# Minibinder mutations against a Bacillaceae spore coat protein

Target, a spore coat protein from Bacillaceae: MLKMTDTGLMAEHLVIHDGVMHRLMDNKLHVQDEKLREIISKQIDILKDHAVTMSKMLGAEESINFDDKNTNTDKHASTVYRDRHIALDGMFTANALAKENYSHSTVMKNKGVKETHVRMAMDQLEIAKEYEKIIKENKWTVQPSSSSEERSQIVKNFKELIG

Starting binder: MSDAEAFSRIAERALDVVFEKMEEFLDSVSSGDADDDDDDDEEYFLYLLRKALRYRGYFRDPREFWAAYQRVYDRFEELFG

Predicted starting complex, target first:
């Protein structure tokens, strides 16, 4: 049986999915790299699947049809995106949704809803990994590396702390 | 209907379900069936009431939103005020 907590959190997720979907469709429209476009498309498909899943759990599925045909999305060319910014935004979005899904799962009371949101969090982490890979391949961010010496010192300090 | 518009309709429907669950809770309190329920339900009712206000723009007809909102608010105040 659904509790008000389960219902309210899923409704809020669906509202968030609406806002995120508009942004991802805009990213897809403006991206140039075909591999990056494929990642965005997969992210959109996962959000559609999650929305359908939550709507079914809410008992509200009656009229949900996502049309494969496309799209008359309005093109607003007011901002020129670089693929770097699109990829970073998409990765941030996937990580944020993973955090929200998992955080909500910890307070959800219906076992099926809780387990579903854990799975939804994992789906988002897989998307974030795909973005991370293309970001690294294109050197679109700088991430300092640690040396083995630095890592060894961390372990040594920890061992001294705990005795 | 575009995928973007479909998401907006899903969000509107989800908010309708929130009101349905709020009314179900109030019905259970009125009948006495909710006496064994967790106190969290009352707190989450108030949380949902505030969330509904935040997202009222998803209702295509503001009059329907405010009618539903006032109905659950007035019933809550009568039962818990």
């Amino acid at each position: 049986m659904l509790k008000m907590t389960d219902t309210g959190l899923m409704a809020e997720h669906l509202v968030i999915h609406d806002g995120v979907m508009h942004r991802l469709m805009d990213n897809k429209l403006h991206v140039q790299d075909e591999k990056l476009r494929e990642i965005i498309s997969k992210q959109i498909d996962i959000l559609k699947d999650h929305a359908v899943t939550m709507s079914k759990m809410l008992g509200a599925e009656e009229s949900i049809n996502f049309d494969d045909k496309n799209t008359n999305t309005d093109k607003h060319a007011s901002t020129v995106y670089r693929d770097r910014h699109i990829a970073l935004d998409g990765m941030f979005t996937a990580n944020a949704l993973a955090k929200e899904n998992y955080s909500h799962s910890t307070v959800m009371k219906n076992k099926g809803v809780k387990e579903t949101h854990v799975r939804m969090a994992m789906d988002q982490l897989e998307i974030a990994k795909e973005y991370e890979k293309i970001i690294k391949e294109n050197k679109w961010t700088v991430q300092p590396s640690s040396s083995s010496e630095e890592r060894s010192q961390i372990v040594k300090n920890f061992k001294e702390l705990i005795g | 209907m575009s995928d973007a518009e479909a998401f907006s309709r899903i969000a509107e429907r989800a908010l309708d379900v929130v009101f349905e669950k709020m009314e179900e809770f109030l019905d259970s309190v009125s009948s006495g069936d909710a006496d064994d329920d967790d106190d969290d339900d009352e707190e989450y009712f108030l949380y949902l009431l505030r969330k509904a206000l935040r997202y009222r723009g998803y209702f295509r007809d503001p009059r329907e939103f405010w009618a539903a909102y006032q109905r659950v608010y007035d019933r809550f105040e009568e039962l818990f005020g």

All structures here are models, and each effect on binding is computed rather than measured in an experiment.

## The two binder helices

The first mutant carries F25V in binder helix 1. The starting design, which is the initial reference, cannot be placed reliably on the target, so F25 has no known partners. With F25V, predicted binding comes out weaker than for the reference. The mutant has no dependable pose either, leaving no contacts to explain the result.

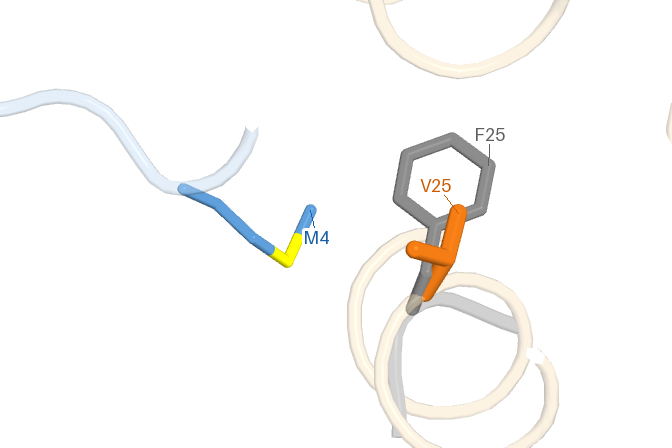
F25V near target M4, with the old binder laid onto the new pose; in close-ups the old side chain is gray, the new one orange and target residues blue. In every panel, a dashed line is a polar contact in that particular model; the discussion ignores those that don't recur across predictions.

Y44E changes a helix 2 tyrosine whose partners are likewise unknown. The prediction for Y44E is an improvement, and the mutant becomes the reference. The binder now takes a defined position: E44 hydrogen-bonds to the backbone of target M4 and T5 and to the T5 side chain, and forms a salt bridge with target K109. A carboxylate can accept several hydrogen bonds while pairing with a lysine, which probably anchors helix 2 as tyrosine could not.

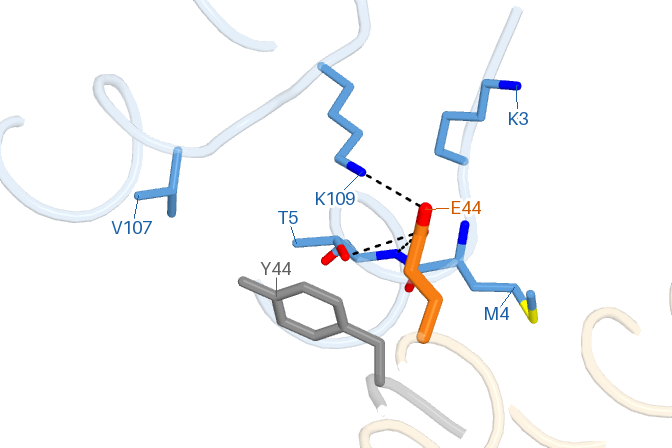
Y44E with target K3, M4, T5, V107 and K109.

## Helix 1 and the face opposite target V15 and F66

A4L enlarges an alanine that rests against target H22. For this binder, A4L is predicted to be binding-neutral, and it is not kept. The leucine also reaches target M21 and M25, so there appears to be room here, but the extra nonpolar contact brings no clear gain.

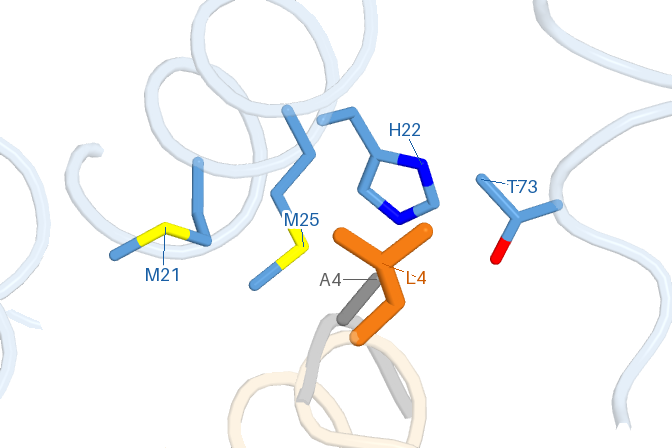
A4L with target M21, H22, M25 and T73.

In A4L+A11V+F45Y+Y58F, the original residues touch target H22 (binder A4), V15 (binder A11) and M4 (binder F45), while binder Y58 lies on target V15 and hydrogen-bonds to D18. With these mutations, modelled binding is far weaker than for the reference. The pose is no longer reliable. A4L is harmless alone, which points toward the other mutations or their combination.

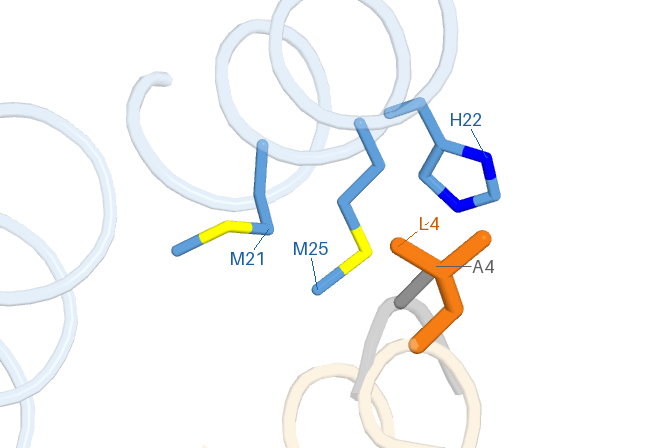
A4L in the combined mutant, with target M21, H22 and M25.

I10V+A14L shrinks binder I10, which sits against target L14, S63, I64 and F66, and enlarges binder A14, which faces target A11 and L14. The computed result is a large setback, with no trustworthy pose. Valine may underfill one site, or leucine may crowd the other, but the pair cannot be separated.

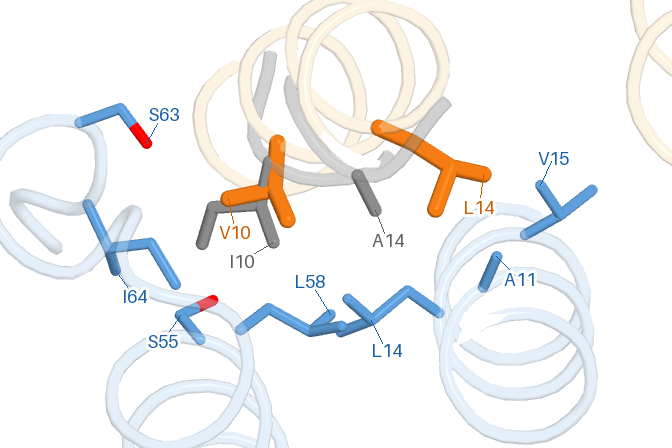
I10V+A14L with target A11, L14, V15, S55, L58, S63 and I64.

D3N removes the charge from an aspartate that forms a salt bridge with target K48, touches F66 and hydrogen-bonds to the D67 backbone. The model treats D3N as binding-neutral, and the reference stands. N3 lies against target M21, M25 and F66 instead. Elsewhere, binder M1 gains a backbone hydrogen bond with target D67 and binder Y47 meets target G8. The salt bridge seems dispensable, perhaps because these contacts compensate.

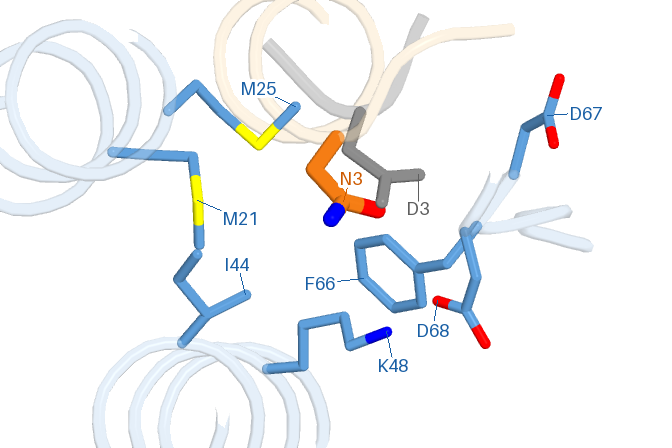
D3N with target M21, M25, I44, K48, F66, D67 and D68.

D3N+V17A+F45Y+Y58H combines that mutation with changes to binder V17, which touches target L58, binder F45 on target M4, and binder Y58 by target V15 and D18. Predicted binding comes out much weaker than for the reference, and the binder loses its defined placement. D3N alone is tolerated, so lost packing at 17 or altered rings at 45 and 58 are likelier causes. F45Y has now appeared in two mutants that lose the pose.

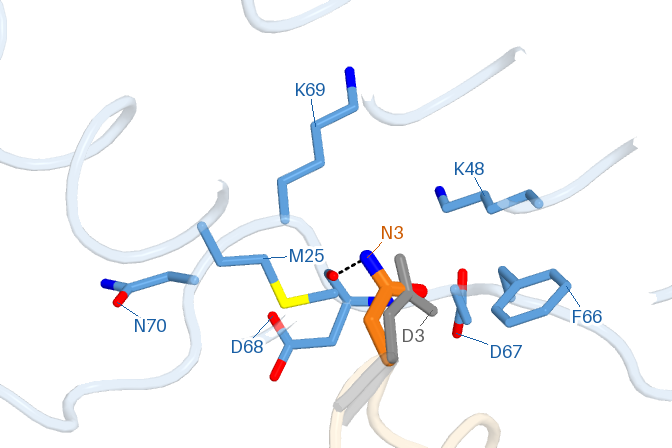
D3N in the combined mutant, with target M25, K48, F66, D67, D68, K69 and N70.

D3T+A4N+K21L+Y55L alters D3 and A4, next to target K48 and H22, and two other polar contacts. Binder K21 hydrogen-bonds to the backbone of target L2 and touches M4 and T7; binder Y55 hydrogen-bonds to target E12 and lies against V15. The prediction is a setback, without a reliable pose. Leucine side chains cannot make either hydrogen bond, a plausible cost, though no mutation is isolated.

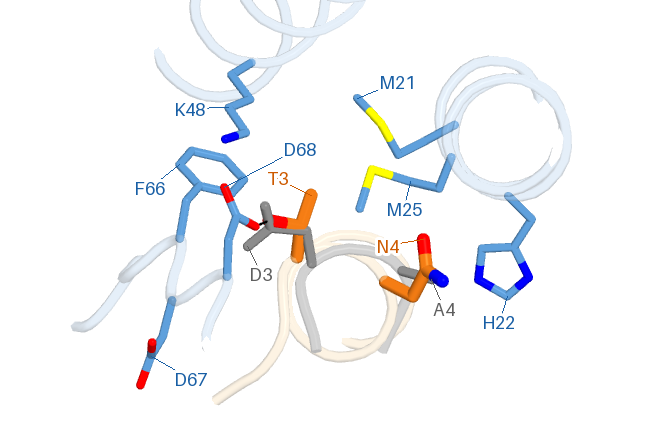
D3T and A4N with target M21, H22, M25, K48, F66, D67 and D68.

S8H+I10G+A11Q+F25E changes binder S8, hydrogen-bonded to target D18, along with binder I10, A11 and F25, which contact target L14, V15 and M4 respectively. For this binder, the set is predicted to hinder binding severely. No credible pose remains. Glycine removes a side chain and tends to destabilize helices, while glutamine and glutamate put polar groups against nonpolar partners; any of these could contribute.

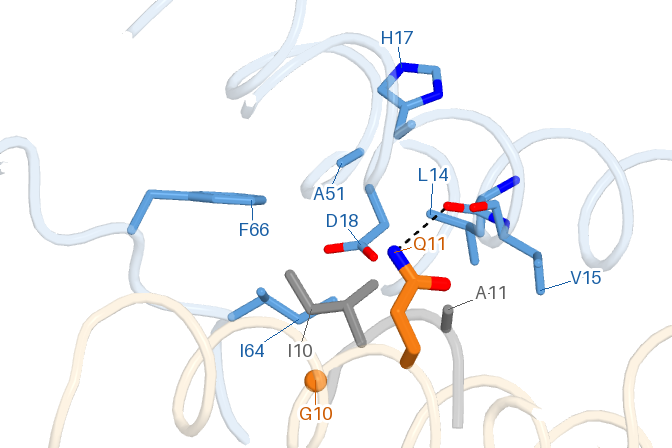
A11Q and I10G with target L14, V15, H17, D18, A51, I64 and F66.

M1K+F7L+I10F+V18W includes binder F7, which nestles among target H17, D18, M21, L47, K48, A51 and F66, and its neighbour I10. Binder M1 only grazes target D67, and binder V18 lightly brushes target T7, G8 and A11. With this set, computed binding is far weaker than for the reference, and the placement becomes uncertain. A smaller residue at 7 and bulky rings at 10 and 18 may spoil the fit of helix 1.

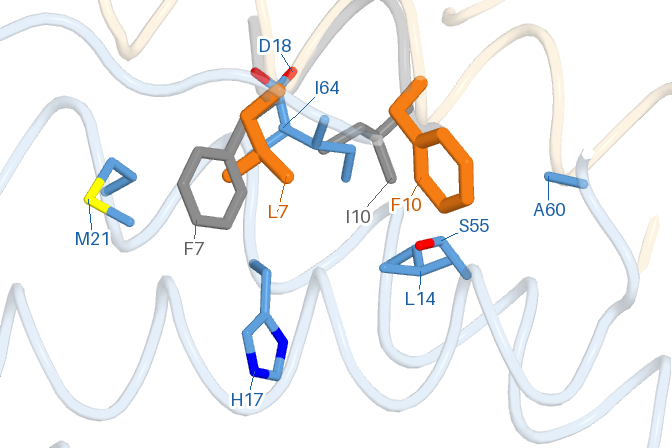
F7L and I10F with target L14, H17, D18, M21, S55, A60 and I64.

## Contacts around target D18 and the target's N-terminus

Y58F removes the hydroxyl from a helix 2 tyrosine that hydrogen-bonds to target D18 and leans on V15. The prediction is a neutral change, and it is not carried forward. F58 keeps the V15 contact and lets go of D18, suggesting that this hydrogen bond adds little.

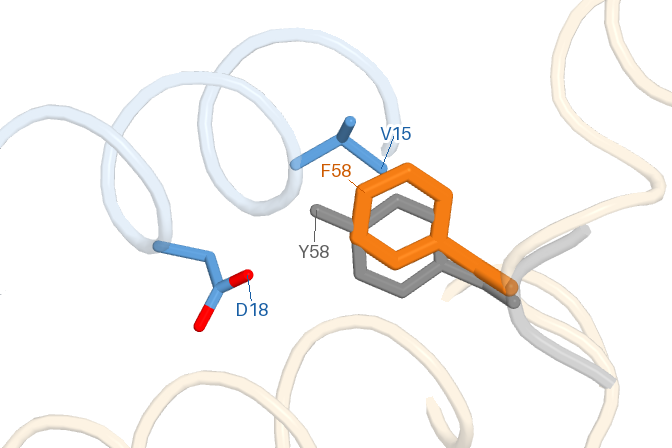
Y58F with target V15 and D18.

R13K+K21L+F25R+E44G replaces binder R13, salt-bridged to target E62, and three residues near the target's N-terminus: K21 at the target L2 backbone, F25 on target M4, and E44 at target M4, T5 and K109. Together they are predicted to hinder binding, and the model finds no firm pose. Losing the glutamate that first established the pose is a likely cause, though the other mutations may share it.

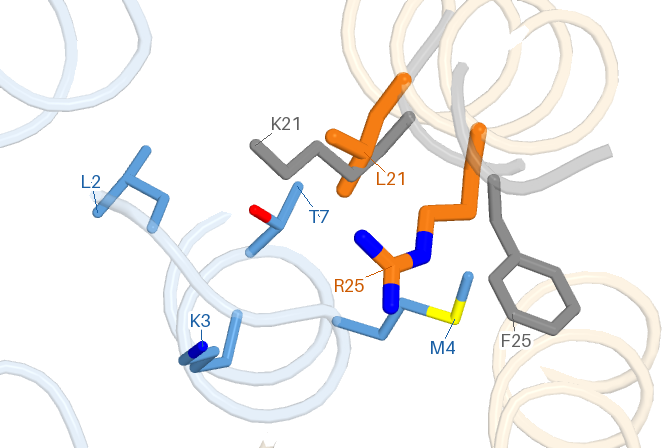
K21L and F25R with target L2, K3, M4 and T7.

A6Q+F25Y changes binder A6, against target F66, and F25, against target M4. With this pair, predicted binding comes out stronger, making it the new reference. Q6 keeps F66 and hydrogen-bonds to the backbone of target N65, while Y25 stays on M4. Binder loop residue D40 gains contacts with target K3 and M4, although the R13 salt bridge and E44's hydrogen bond to the M4 backbone drop out. The glutamine's reach is a plausible benefit, but neither mutation is tested alone.

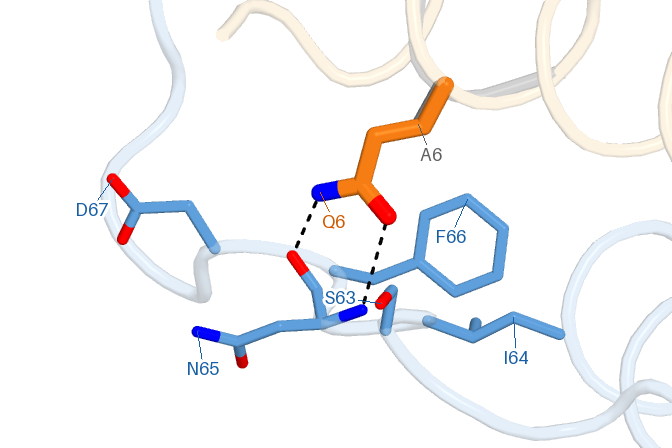
A6Q with target S63, I64, N65, F66 and D67.

I10W+D38E changes binder I10, now against target L14, I64 and F66, and loop residue D38, salt-bridged to target K3. The modelled outcome is a setback. W10 keeps F66 but otherwise shifts to target A51, V52 and S55, and E38 holds no steady contact. Binder Q6 loses target N65, and binder D3 comes close to the like charge of target D68. The large ring may displace this end of helix 1, though the lost salt bridge could also matter.

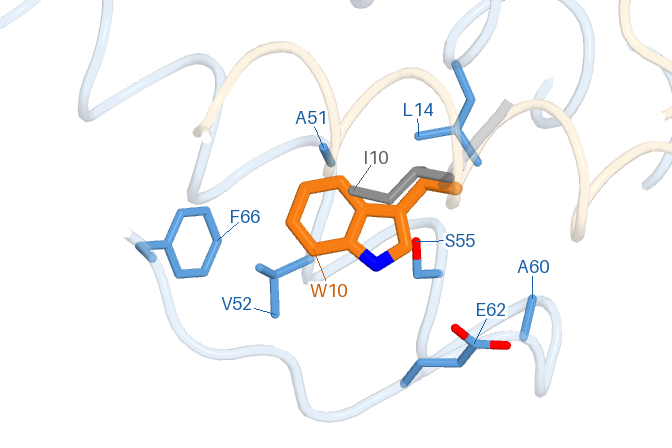
I10W with target L14, A51, V52, S55, A60, E62 and F66.

## Around target G8 and the helix 1 pocket

K51L replaces a helix 2 lysine that lies over target G8 and forms a salt bridge with E12. For this binder, K51L is predicted to help binding greatly, and it becomes the reference. L51 keeps only G8. Binder E44 gains hydrogen bonds to the target M4 and T5 backbone, while binder D40 loses some of its contacts. Glycine leaves an open patch on the target helix, and covering it with leucine probably costs less than holding a charged group there, even one with a partner.

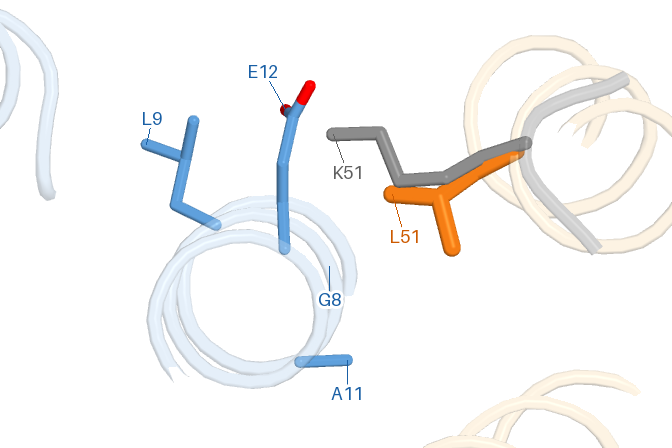
K51L with target G8, L9, A11 and E12.

F7G+F45Y changes F7, in the pocket lined by target H17, D18, M21, K48, A51 and F66, and F45, against target M4. Computed binding comes out far weaker than for the reference. G7 does little more than brush target D18, and binder D3 loses target K48 and F66, whereas Y45 still touches M4. The emptied pocket is the most visible explanation, but F45Y may contribute.

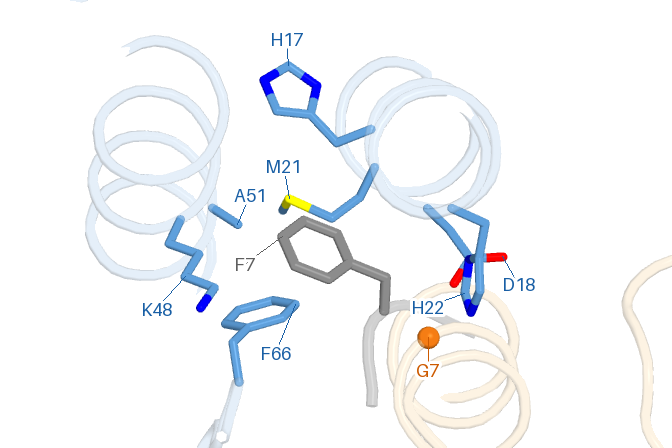
F7G with target H17, D18, M21, H22, K48, A51 and F66.

A4L+A11V+E42R+Y47F enlarges the binder alanines facing target H22 and V15 and reverses the charge of E42, which has no lasting target contact. It also changes Y47, which touches target T5 and G8 and hydrogen-bonds to the G8 and L9 backbone. The prediction is an improvement, and all four mutations pass into the reference. L4 adds target M21 and M25, V11 adds target L14, and F47 lies on target G8 and L9. R42 has no steady partner, and binder S8 loses its hydrogen bonds to target D18. Broader nonpolar packing may explain the gain, though no single mutation can be credited.

A4L and A11V are therefore tolerated here, and Y58F is neutral alone. That makes F45Y the leading suspect in the earlier A4L+A11V+F45Y+Y58F mutant, although its background differs.

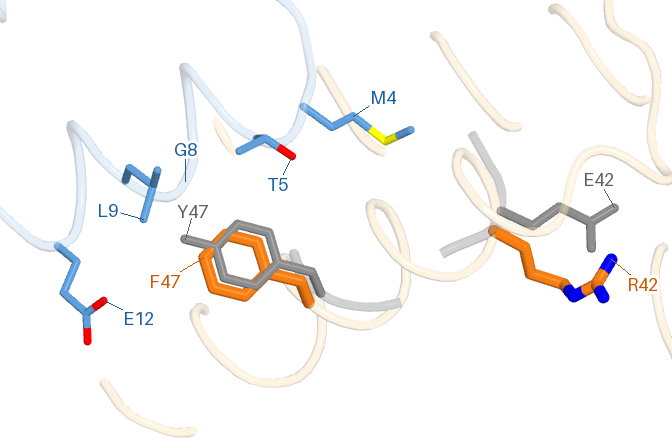
Y47F and E42R with target M4, T5, G8, L9 and E12.

L48M changes a helix 2 leucine resting on target M4. For this binder, L48M is expected to hinder binding, and it is not kept. The methionine keeps M4 and adds target T7, which binder V17 now also touches. These contacts do not explain the loss; methionine's greater flexibility is one possibility.

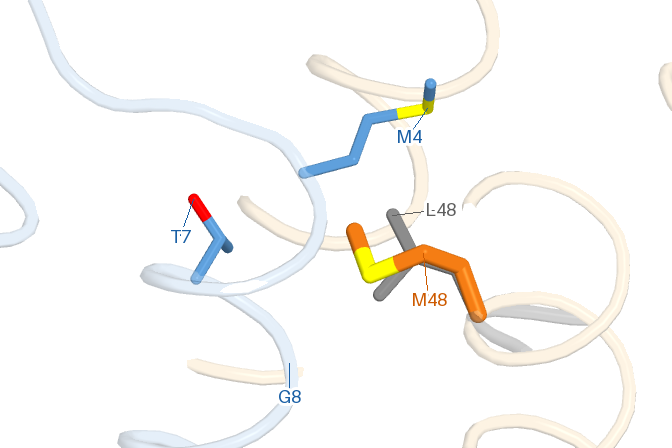
L48M with target M4, T7 and G8.

## What the target wants from a binder

The best design carries A4L+A6Q+A11V+F25Y+E42R+Y44E+Y47F+K51L. It has a well-defined modelled interface and far stronger predicted binding than the start.

Final binder: MSDLEQFSRIVERALDVVFEKMEEYLDSVSSGDADDDDDDDREEFLFLLRLALRYRGYFRDPREFWAAYQRVYDRFEELFG

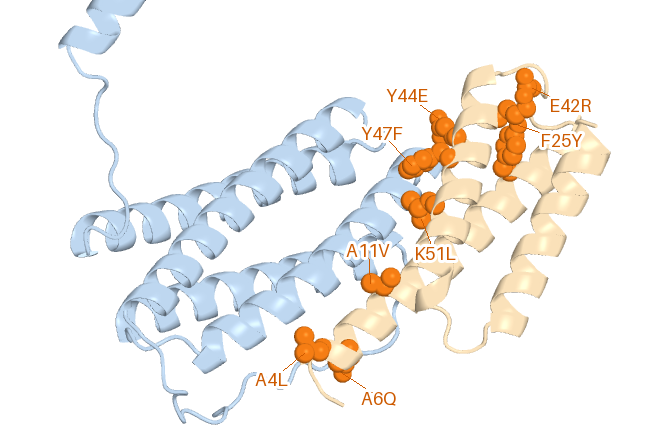
The final complex, with the target pale blue, the binder pale orange and side chains that differ from the start as orange spheres.

The clearest preferences in the predictions are on helix 2: glutamate at binder position 44, bonding to target T5 and K109, and leucine rather than lysine at 51, over target G8. Binder F47 extends that nonpolar cover to target L9, while Y25, F45 and L48 gather around target M4. Binder R54 and Y55 supply polar partners for target E12.

On helix 1, the predictions favor keeping phenylalanine at 7, in the pocket by target M21, A51 and F66, and isoleucine at 10, against target L14, I64 and F66. They also favor Q6 reaching the target N65 backbone and modest nonpolar residues at 4 and 11. All of this helix 1 evidence for gains or losses comes from combined mutations.

The predictions argue against methionine at 48 and, less conclusively, against shrinking F7, resizing I10, or introducing F45Y or K21L. Added contact does not guarantee stronger predicted binding, and the polar bonds from binder D3 to target K48 and from Y58 to target D18 can each be given up with little computed effect.